# Changing an antibody Fv against a Eubacteriales cation transporter

The target is a cation transporter from Eubacteriales, possibly just one domain of it: MIFISKASVYFSLKHPEDQRNCEEIKRNLDSIPGVISVSISRDRDRVAVDYDTTGTGPDRLRNKLGECGCSIEAEHWQEHKM

The starting binder is an antibody Fv: VH: QVQLVQSGAEVKKPGESVKVSCKASGYTSPNYYIHWVRQAPGQGLEWMGWIQPAKGHTQYNEKFKGRVTITADKSTSTAYMELSSLRSEDTAVYYCARTDEEDDYWGQGTTVTVSS VL: DIQMTQSPSSLSASVGDRVTITCKASQNIRTLLAWYQQKPGKAPKLLISSANTLQSGVPSRFSGSGSGTDFTLTISSLQPEDFATYFCQQGYDGTFTFGQGTKVEIK

In silico complex, binder last:
């Protein structure tokens, strides 16, 4: 199987007002297997998720943000080799 | 140094269930996944699911939805895969595989035969 | 679900030949692809992780390349011990899928 590695995905969100329940967004993302940490920018327009690549990935994280009512403008993925 | 030892071969009838064990021996890292992969005679490899024992999280292949259950007992370093409502097409060798950041270990395989 | 399609399904080659096996993903999987070798009656052996990272103890004649959807395993000079079936495997988004396999026969 592919080795466990770490990655980060960065989402830029449309319409920052859709972020008014940031605690709920963090809780929902933190519940996904493999998620290590979730950060939301001060302006509430960017979400960064650190995760292990065996447990989850960008599609699952993106879909969760959509379920929380977020509209995504862009995303950037970065693998962190051990 | 790490070895994965699986339970012995099983012969089952359609409609029954099977539970295969996978015991790790030797030194193991605390952060790892146990995968279950099967191979029908003359066929390819098919991923069934994984468990992350440290957190109790699981993920399953949608194909087996509702029929496969993967569990782990950290105190015995043993993972289990249970497949229910067996059919003849479930006849296969079932492998466990352990992965962490540096290593990929496989069990010896467990043959499960489903015949009427 | 992400599907993995290998080509060819089987091939025959002579010792010393350059062998190329391809794998195509149904969507962008970045570099989250591994290659396995399996000999009859044995568990699979990991050859290459992360598309191009050769595993310890694997001969340097094996190499992997590609990203996104198109991936290649190359054996630069086929040896008699390379008779086996080869599988690609994706590990994108928390689920895992194997290609159907490529049987390599040596003549």

Binder residues are marked HC (heavy chain) or LC (light chain), and unmarked residues belong to the target. Numbering runs sequentially along each chain.

The site includes the target's hydrophobic N-terminus, M1 to I4, a stretch from D52 through a loop to the helix residues P58 to R60, and the strand residue W77. At the start, M1 lies between the antibody's chains, HC Y33 meets D52, and the third LC loop meets the helix.

All structures and binding changes here are computed predictions, and none is confirmed by measurement.

## HC T99E and LC R30I

Q: What happens when the starting design takes HC T99E and LC R30I?

A: Computed binding goes up, and this candidate becomes the running best. In the third HC loop, HC T99 rests against M1. The longer HC E99 instead lies along I2, F3, I4 and T54, hydrogen bonding to T54 and the I4 backbone, while HC D100 loses its backbone bond to I4. A carboxylate is a good partner for an exposed backbone NH, which may explain the fit.

In the first LC loop, LC I30 touches W77 as the arginine does, and LC L32 joins it. Isoleucine plausibly suits that aromatic surface, but the credit belongs to the pair of changes.

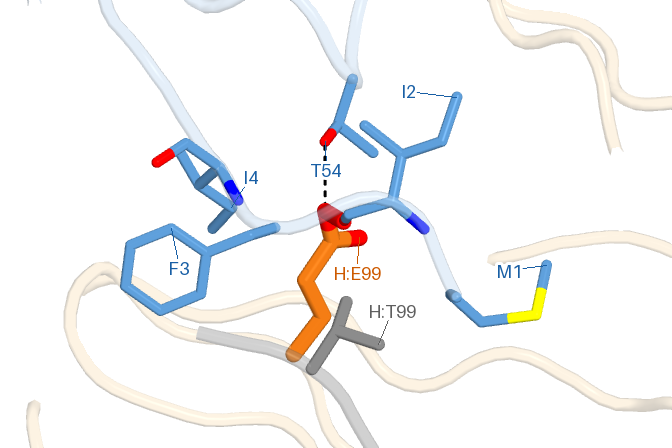
HC T99E is shown with target M1 to I4 and T54, with the old side chain gray, the new one orange and target residues blue. Only one of the repeated predictions is pictured each time, with dashes for its possible hydrogen bonds; some don't hold up in repeat predictions, and the text doesn't count them.

## LC Q90H and LC Y92K

Q: How does the third LC loop respond to LC Q90H and LC Y92K?

A: The candidate ranks worse, so the running best stays. LC position 90 only grazes I2 with either residue. LC Y92 lies against P58 and D59 and hydrogen bonds to D59, whereas LC K92 offers only a salt bridge to D59. Some contacts appear elsewhere, but LC L32 leaves T53 and W77, and LC Y36 loses its bond to the I2 backbone. An exposed charge pair may be poor compensation for a ring's broad contact.

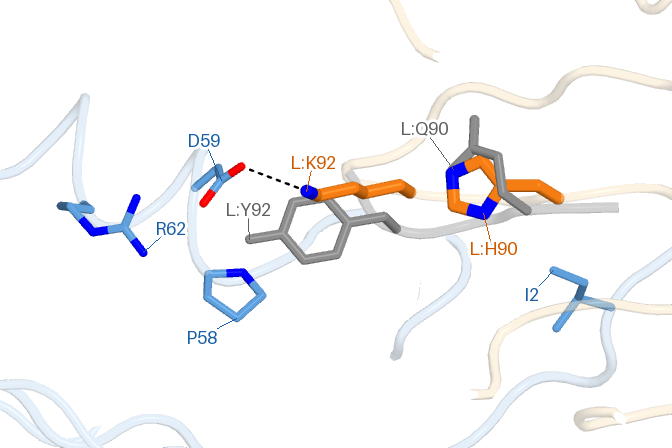
LC Y92K and LC Q90H are shown with target I2, P58, D59 and R62.

## HC E99L and HC D100E

Q: What do HC E99L and HC D100E do beside the target's N-terminus?

A: They are predicted to be severely damaging, and are dropped. No reliable pose emerges, so there are no new contacts to read. Leucine cannot make the side-chain hydrogen bonds that HC E99 forms with T54 and the I4 backbone. That is a likelier cause than lengthening HC D100, which only brushes F3 and I4.

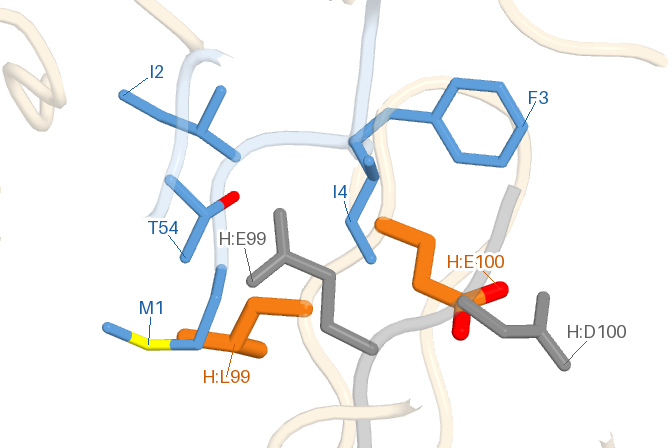
HC E99L and HC D100E are laid onto the earlier design's pose, beside target M1 to I4 and T54.

## HC E99H and HC D100E

Q: And if HC E99H accompanies HC D100E?

A: Computed binding falls steeply, again with no dependable pose, and the running best stands. Histidine can hydrogen bond, but its ring has neither glutamate's shape nor its negative charge, so polarity alone may not suffice. Since both candidates carry HC D100E, that change could also be responsible.

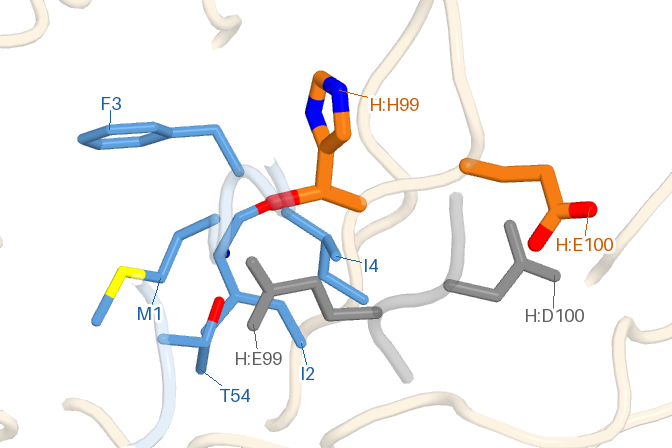
HC E99H and HC D100E appear with target M1 to I4 and T54.

## HC A97K and LC Y92M

Q: How does HC A97K fare together with LC Y92M?

A: This candidate is predicted to bind far worse and is set aside. Its placement on the target is uncertain. HC A97, at the base of the third HC loop, has no consistent target contact, but a long, charged lysine could disturb the antibody's own packing. LC M92 gives up the ring against P58 and the hydroxyl available to D59.

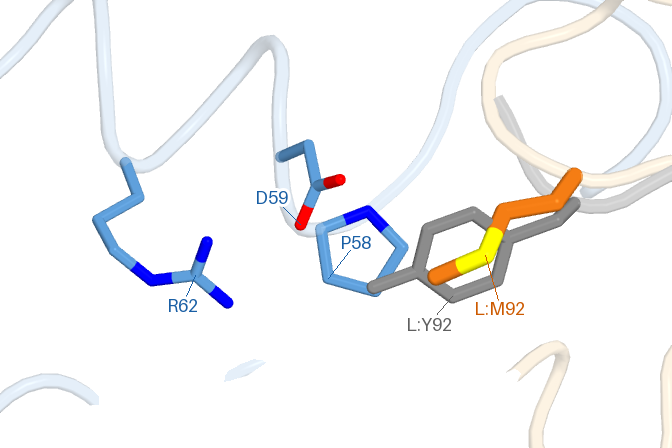
LC Y92M is laid onto the earlier design's pose, with target P58, D59 and R62.

## HC Y32R and LC S50Y

Q: What follows from HC Y32R and LC S50Y?

A: The pair is predicted to diminish binding and is not kept. In the first HC loop, HC Y32 skims I4, while HC R32 finds no lasting partner. In the second LC loop, LC S50 hydrogen bonds to E79. LC Y50 trades that bond for contact with F3, I4 and E79 and a bond to the I4 backbone. The added contact does not explain the drop, though losing the serine's bond may contribute.

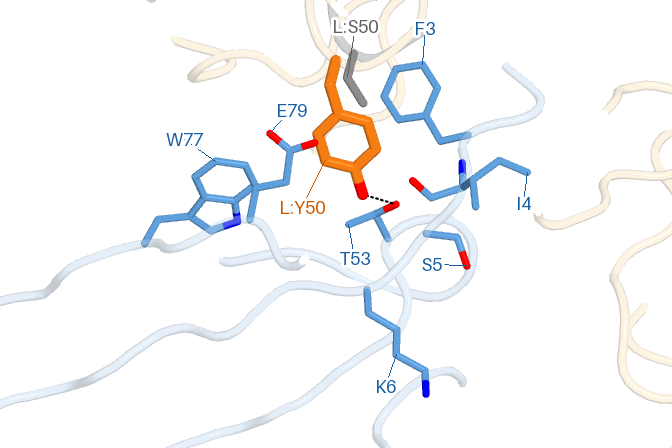
LC S50Y is shown with target F3 to K6, T53, W77 and E79.

## HC Y33S and LC I30N

Q: What is the effect of two small polar residues, from HC Y33S and LC I30N?

A: The candidate ranks far worse, with no trustworthy pose, and is discarded. HC Y33 covers I4, D52, T54 and G55 and hydrogen bonds to D52. Serine keeps a hydroxyl but is probably too short to do the same job. LC N30 also puts a polar amide where isoleucine meets W77.

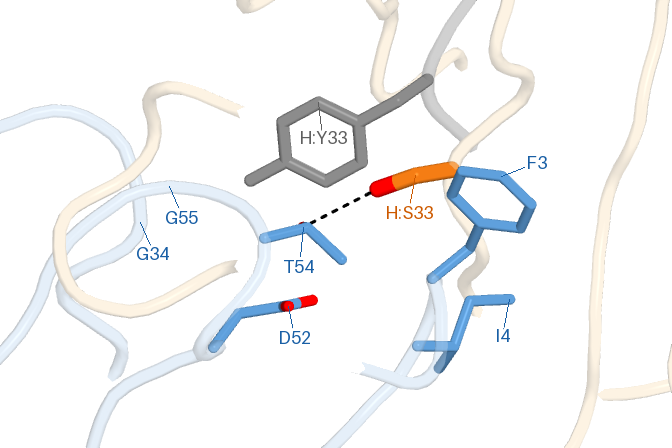
HC Y33S is shown with target F3, I4, G34, D52, T54 and G55.

## HC Y32N and HC D103G

Q: Where do HC Y32N and HC D103G take the design?

A: They are predicted to boost binding, and both are carried into the new running best. HC N32 grazes I4 just as the tyrosine does. HC position 103, in the third loop, has no regular target contact before or after, and HC Y33 loses its contact with I4. These contacts do not explain the gain. Glycine removes a charge and frees the backbone, which might help the loop settle, but neither change is tested alone.

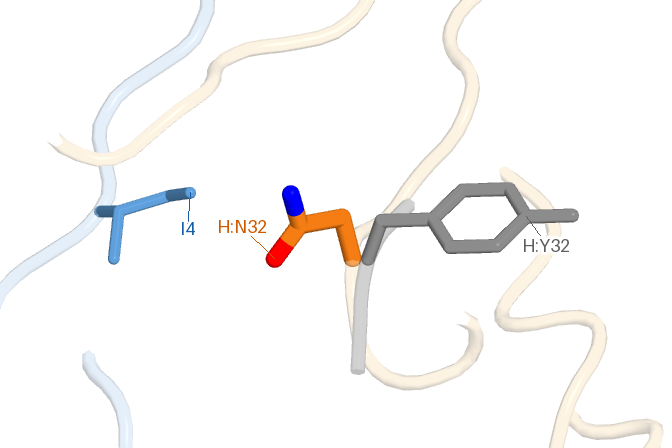
HC Y32N is shown next to target I4.

## HC Y33I and LC L32N

Q: How does this running best take HC Y33I and LC L32N?

A: Computed binding goes down sharply, no convincing pose forms, and neither change is kept. Isoleucine lacks the flat ring that HC Y33 lays on T54 and G55, and it cannot hydrogen bond to D52. LC N32 replaces the leucine touching T53 and W77 with a polar group. Either loss could matter.

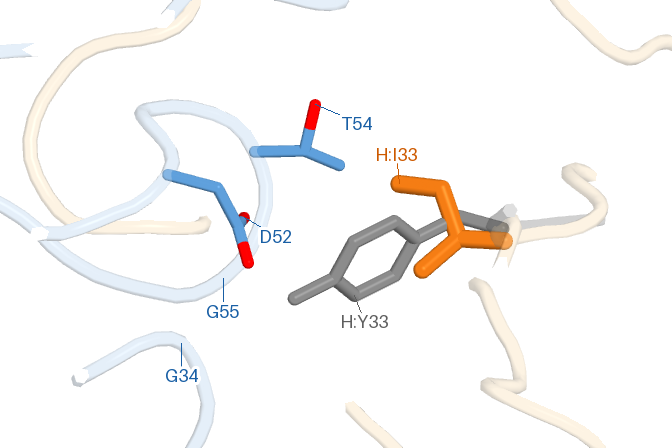
HC Y33I is laid onto the earlier design's pose, with target G34, D52, T54 and G55.

## LC Q89W and LC G91Q

Q: What comes of enlarging two residues in the third LC loop, with LC Q89W and LC G91Q?

A: The result is predicted to be highly damaging, so the running best is unchanged. LC Q89 sits against M1 and hydrogen bonds to its backbone, whereas LC W89 merely brushes F3. LC G91 grazes T53, and LC Q91 adds only a faint touch on F3. The extra bulk probably crowds the space that receives the N-terminus.

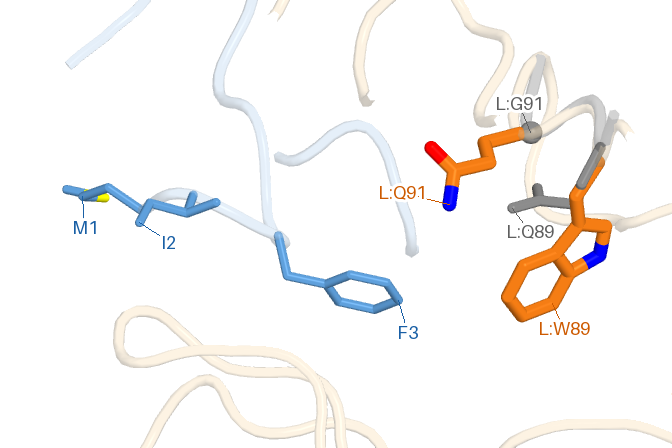
LC Q89W and LC G91Q are shown with target M1, I2 and F3.

## HC E99T and LC I30R

Q: What if HC E99T and LC I30R restore the starting residues at those positions?

A: The candidate is predicted to bind worse, so HC E99 and LC I30 stay. In the running best, HC E99 spans I2, F3 and I4 and bonds to the I4 backbone. HC T99 loses F3 and bonds to the I2 backbone instead.

LC R30 keeps contact with W77 and gains a salt bridge to E75, but it also approaches the positive R62, and repulsion may offset that gain. New contacts elsewhere, including LC T31 with E79, do not make up the difference. This supports the earlier pair of changes without separating them.

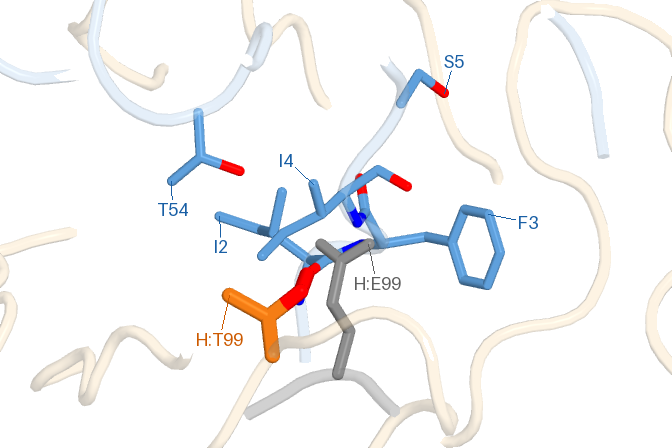
HC E99T is shown with target I2 to S5 and T54.

## HC Y33L and LC I30W

Q: How do HC Y33L and LC I30W compare with the running best?

A: They rank far worse, yield no credible pose and are left behind. Like serine and isoleucine, leucine cannot supply a ring with a hydroxyl at its tip for D52. That common loss points to HC Y33, although each replacement comes with an LC change. Here, tryptophan may be too large for the place LC I30 occupies beside W77.

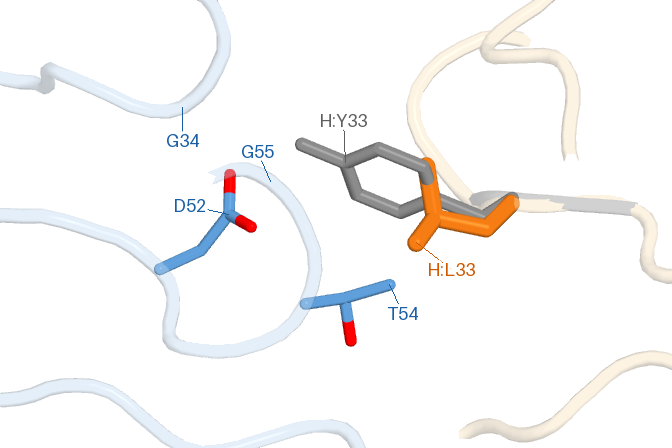
HC Y33L is laid onto the earlier design's pose, with target G34, D52, T54 and G55.

## LC Y92F and LC D93L

Q: What happens at the target's helix with LC Y92F and LC D93L?

A: Predicted binding drops heavily, the pose becomes uncertain, and the running best holds. Phenylalanine retains the ring of LC Y92 but not its hydroxyl for D59. LC D93 sits near the like-charged D59, yet it hydrogen bonds to the backbone of G57, D59 and R60. It appears to cap the start of the helix, where free NH groups welcome a carboxylate. Leucine removes the repulsion but cannot form that cap.

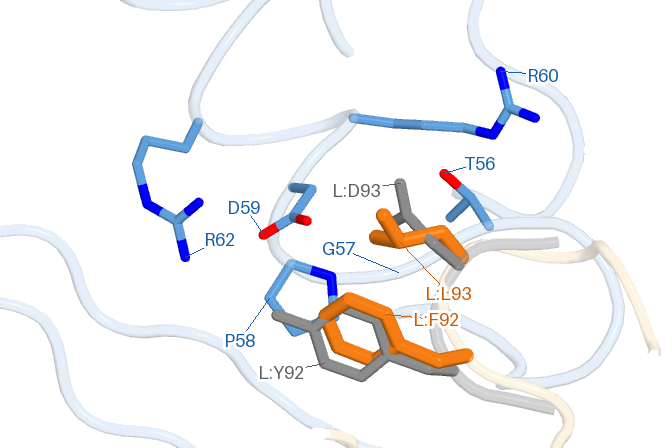
LC D93L and LC Y92F are laid onto the earlier design's pose, with target T56 to R60 and R62.

## HC A97V and LC Y92N

Q: What do HC A97V and LC Y92N bring?

A: They are predicted to diminish binding greatly and are not adopted. HC position 97 shifts from grazing I2 to grazing M1. LC N92 hardly reaches D59, losing both the tyrosine's hydrogen bond and its contact with P58. HC W50 gains P33 and HC E99 gains M1, but LC L32 leaves W77. Every replacement of LC Y92 removes the ring, the hydroxyl or both, which suggests the whole side chain is useful, though none is tested alone.

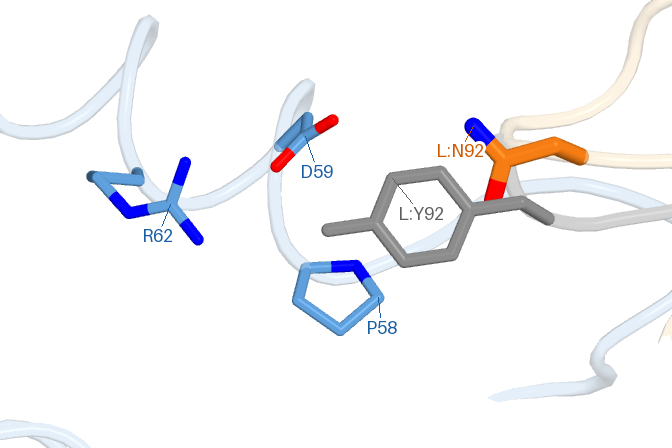
LC Y92N is shown with target P58, D59 and R62.

## LC G91S and LC T95I

Q: How does the third LC loop fare with LC G91S and LC T95I?

A: The candidate ranks worse and is not carried forward. Before and after, LC position 91 only skims T53 and LC position 95 only skims R60, while HC A97 gains contact with M1. The contacts leave the decline unexplained. Both candidates that replace LC G91 lose ground, so the loop may depend on glycine's small size or flexibility.

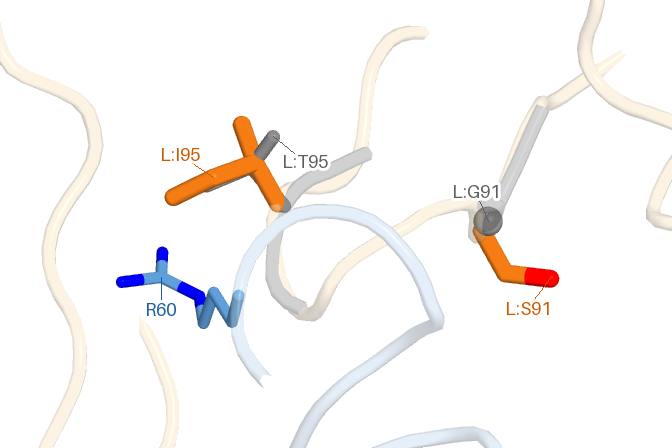
LC G91S and LC T95I are shown with target R60.

## What this target wants from a binder

The overall best carries HC Y32N, HC T99E, HC D103G and LC R30I: VH: QVQLVQSGAEVKKPGESVKVSCKASGYTSPNNYIHWVRQAPGQGLEWMGWIQPAKGHTQYNEKFKGRVTITADKSTSTAYMELSSLRSEDTAVYYCAREDEEGDYWGQGTTVTVSS VL: DIQMTQSPSSLSASVGDRVTITCKASQNIITLLAWYQQKPGKAPKLLISSANTLQSGVPSRFSGSGSGTDFTLTISSLQPEDFATYFCQQGYDGTFTFGQGTKVEIK

It ranks far better than the start, and its modelled interface is moderately confident.

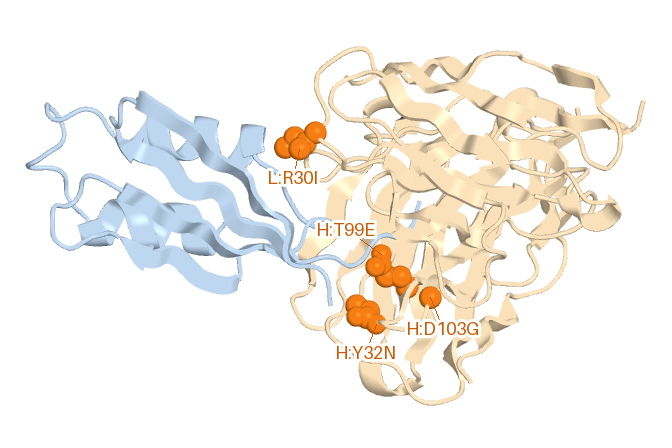
The final complex is shown with the target pale blue, the binder pale orange and the side chains that differ from the start as orange spheres.

Because every candidate combines changes, preferences at single positions are inferences. The predictions favor holding the target's N-terminus between the chains. HC H35, HC V37, HC W106 and LC F98 surround M1, while LC Q89 and LC Y36 bond to the backbone of M1 and I2. Glutamate at HC 99 runs along I2 to I4 and bonds to the I4 backbone.

Around that anchor, the predictions favor tyrosines at HC 33 and LC 92, each pairing a ring with a hydrogen bond to a target aspartate, D52 and D59 respectively. They also favor aspartate at LC 93 for the start of the helix, aliphatic residues at LC 30 and LC 32 for W77, and serine at LC 50 for E79. HC N32 and HC G103 help as a pair, for reasons the contacts do not reveal.

The predictions argue against adding bulk at LC 89, LC 91 or HC 97, replacing side chains that bond to the target's backbone with hydrophobic ones, and giving up packing for an exposed salt bridge.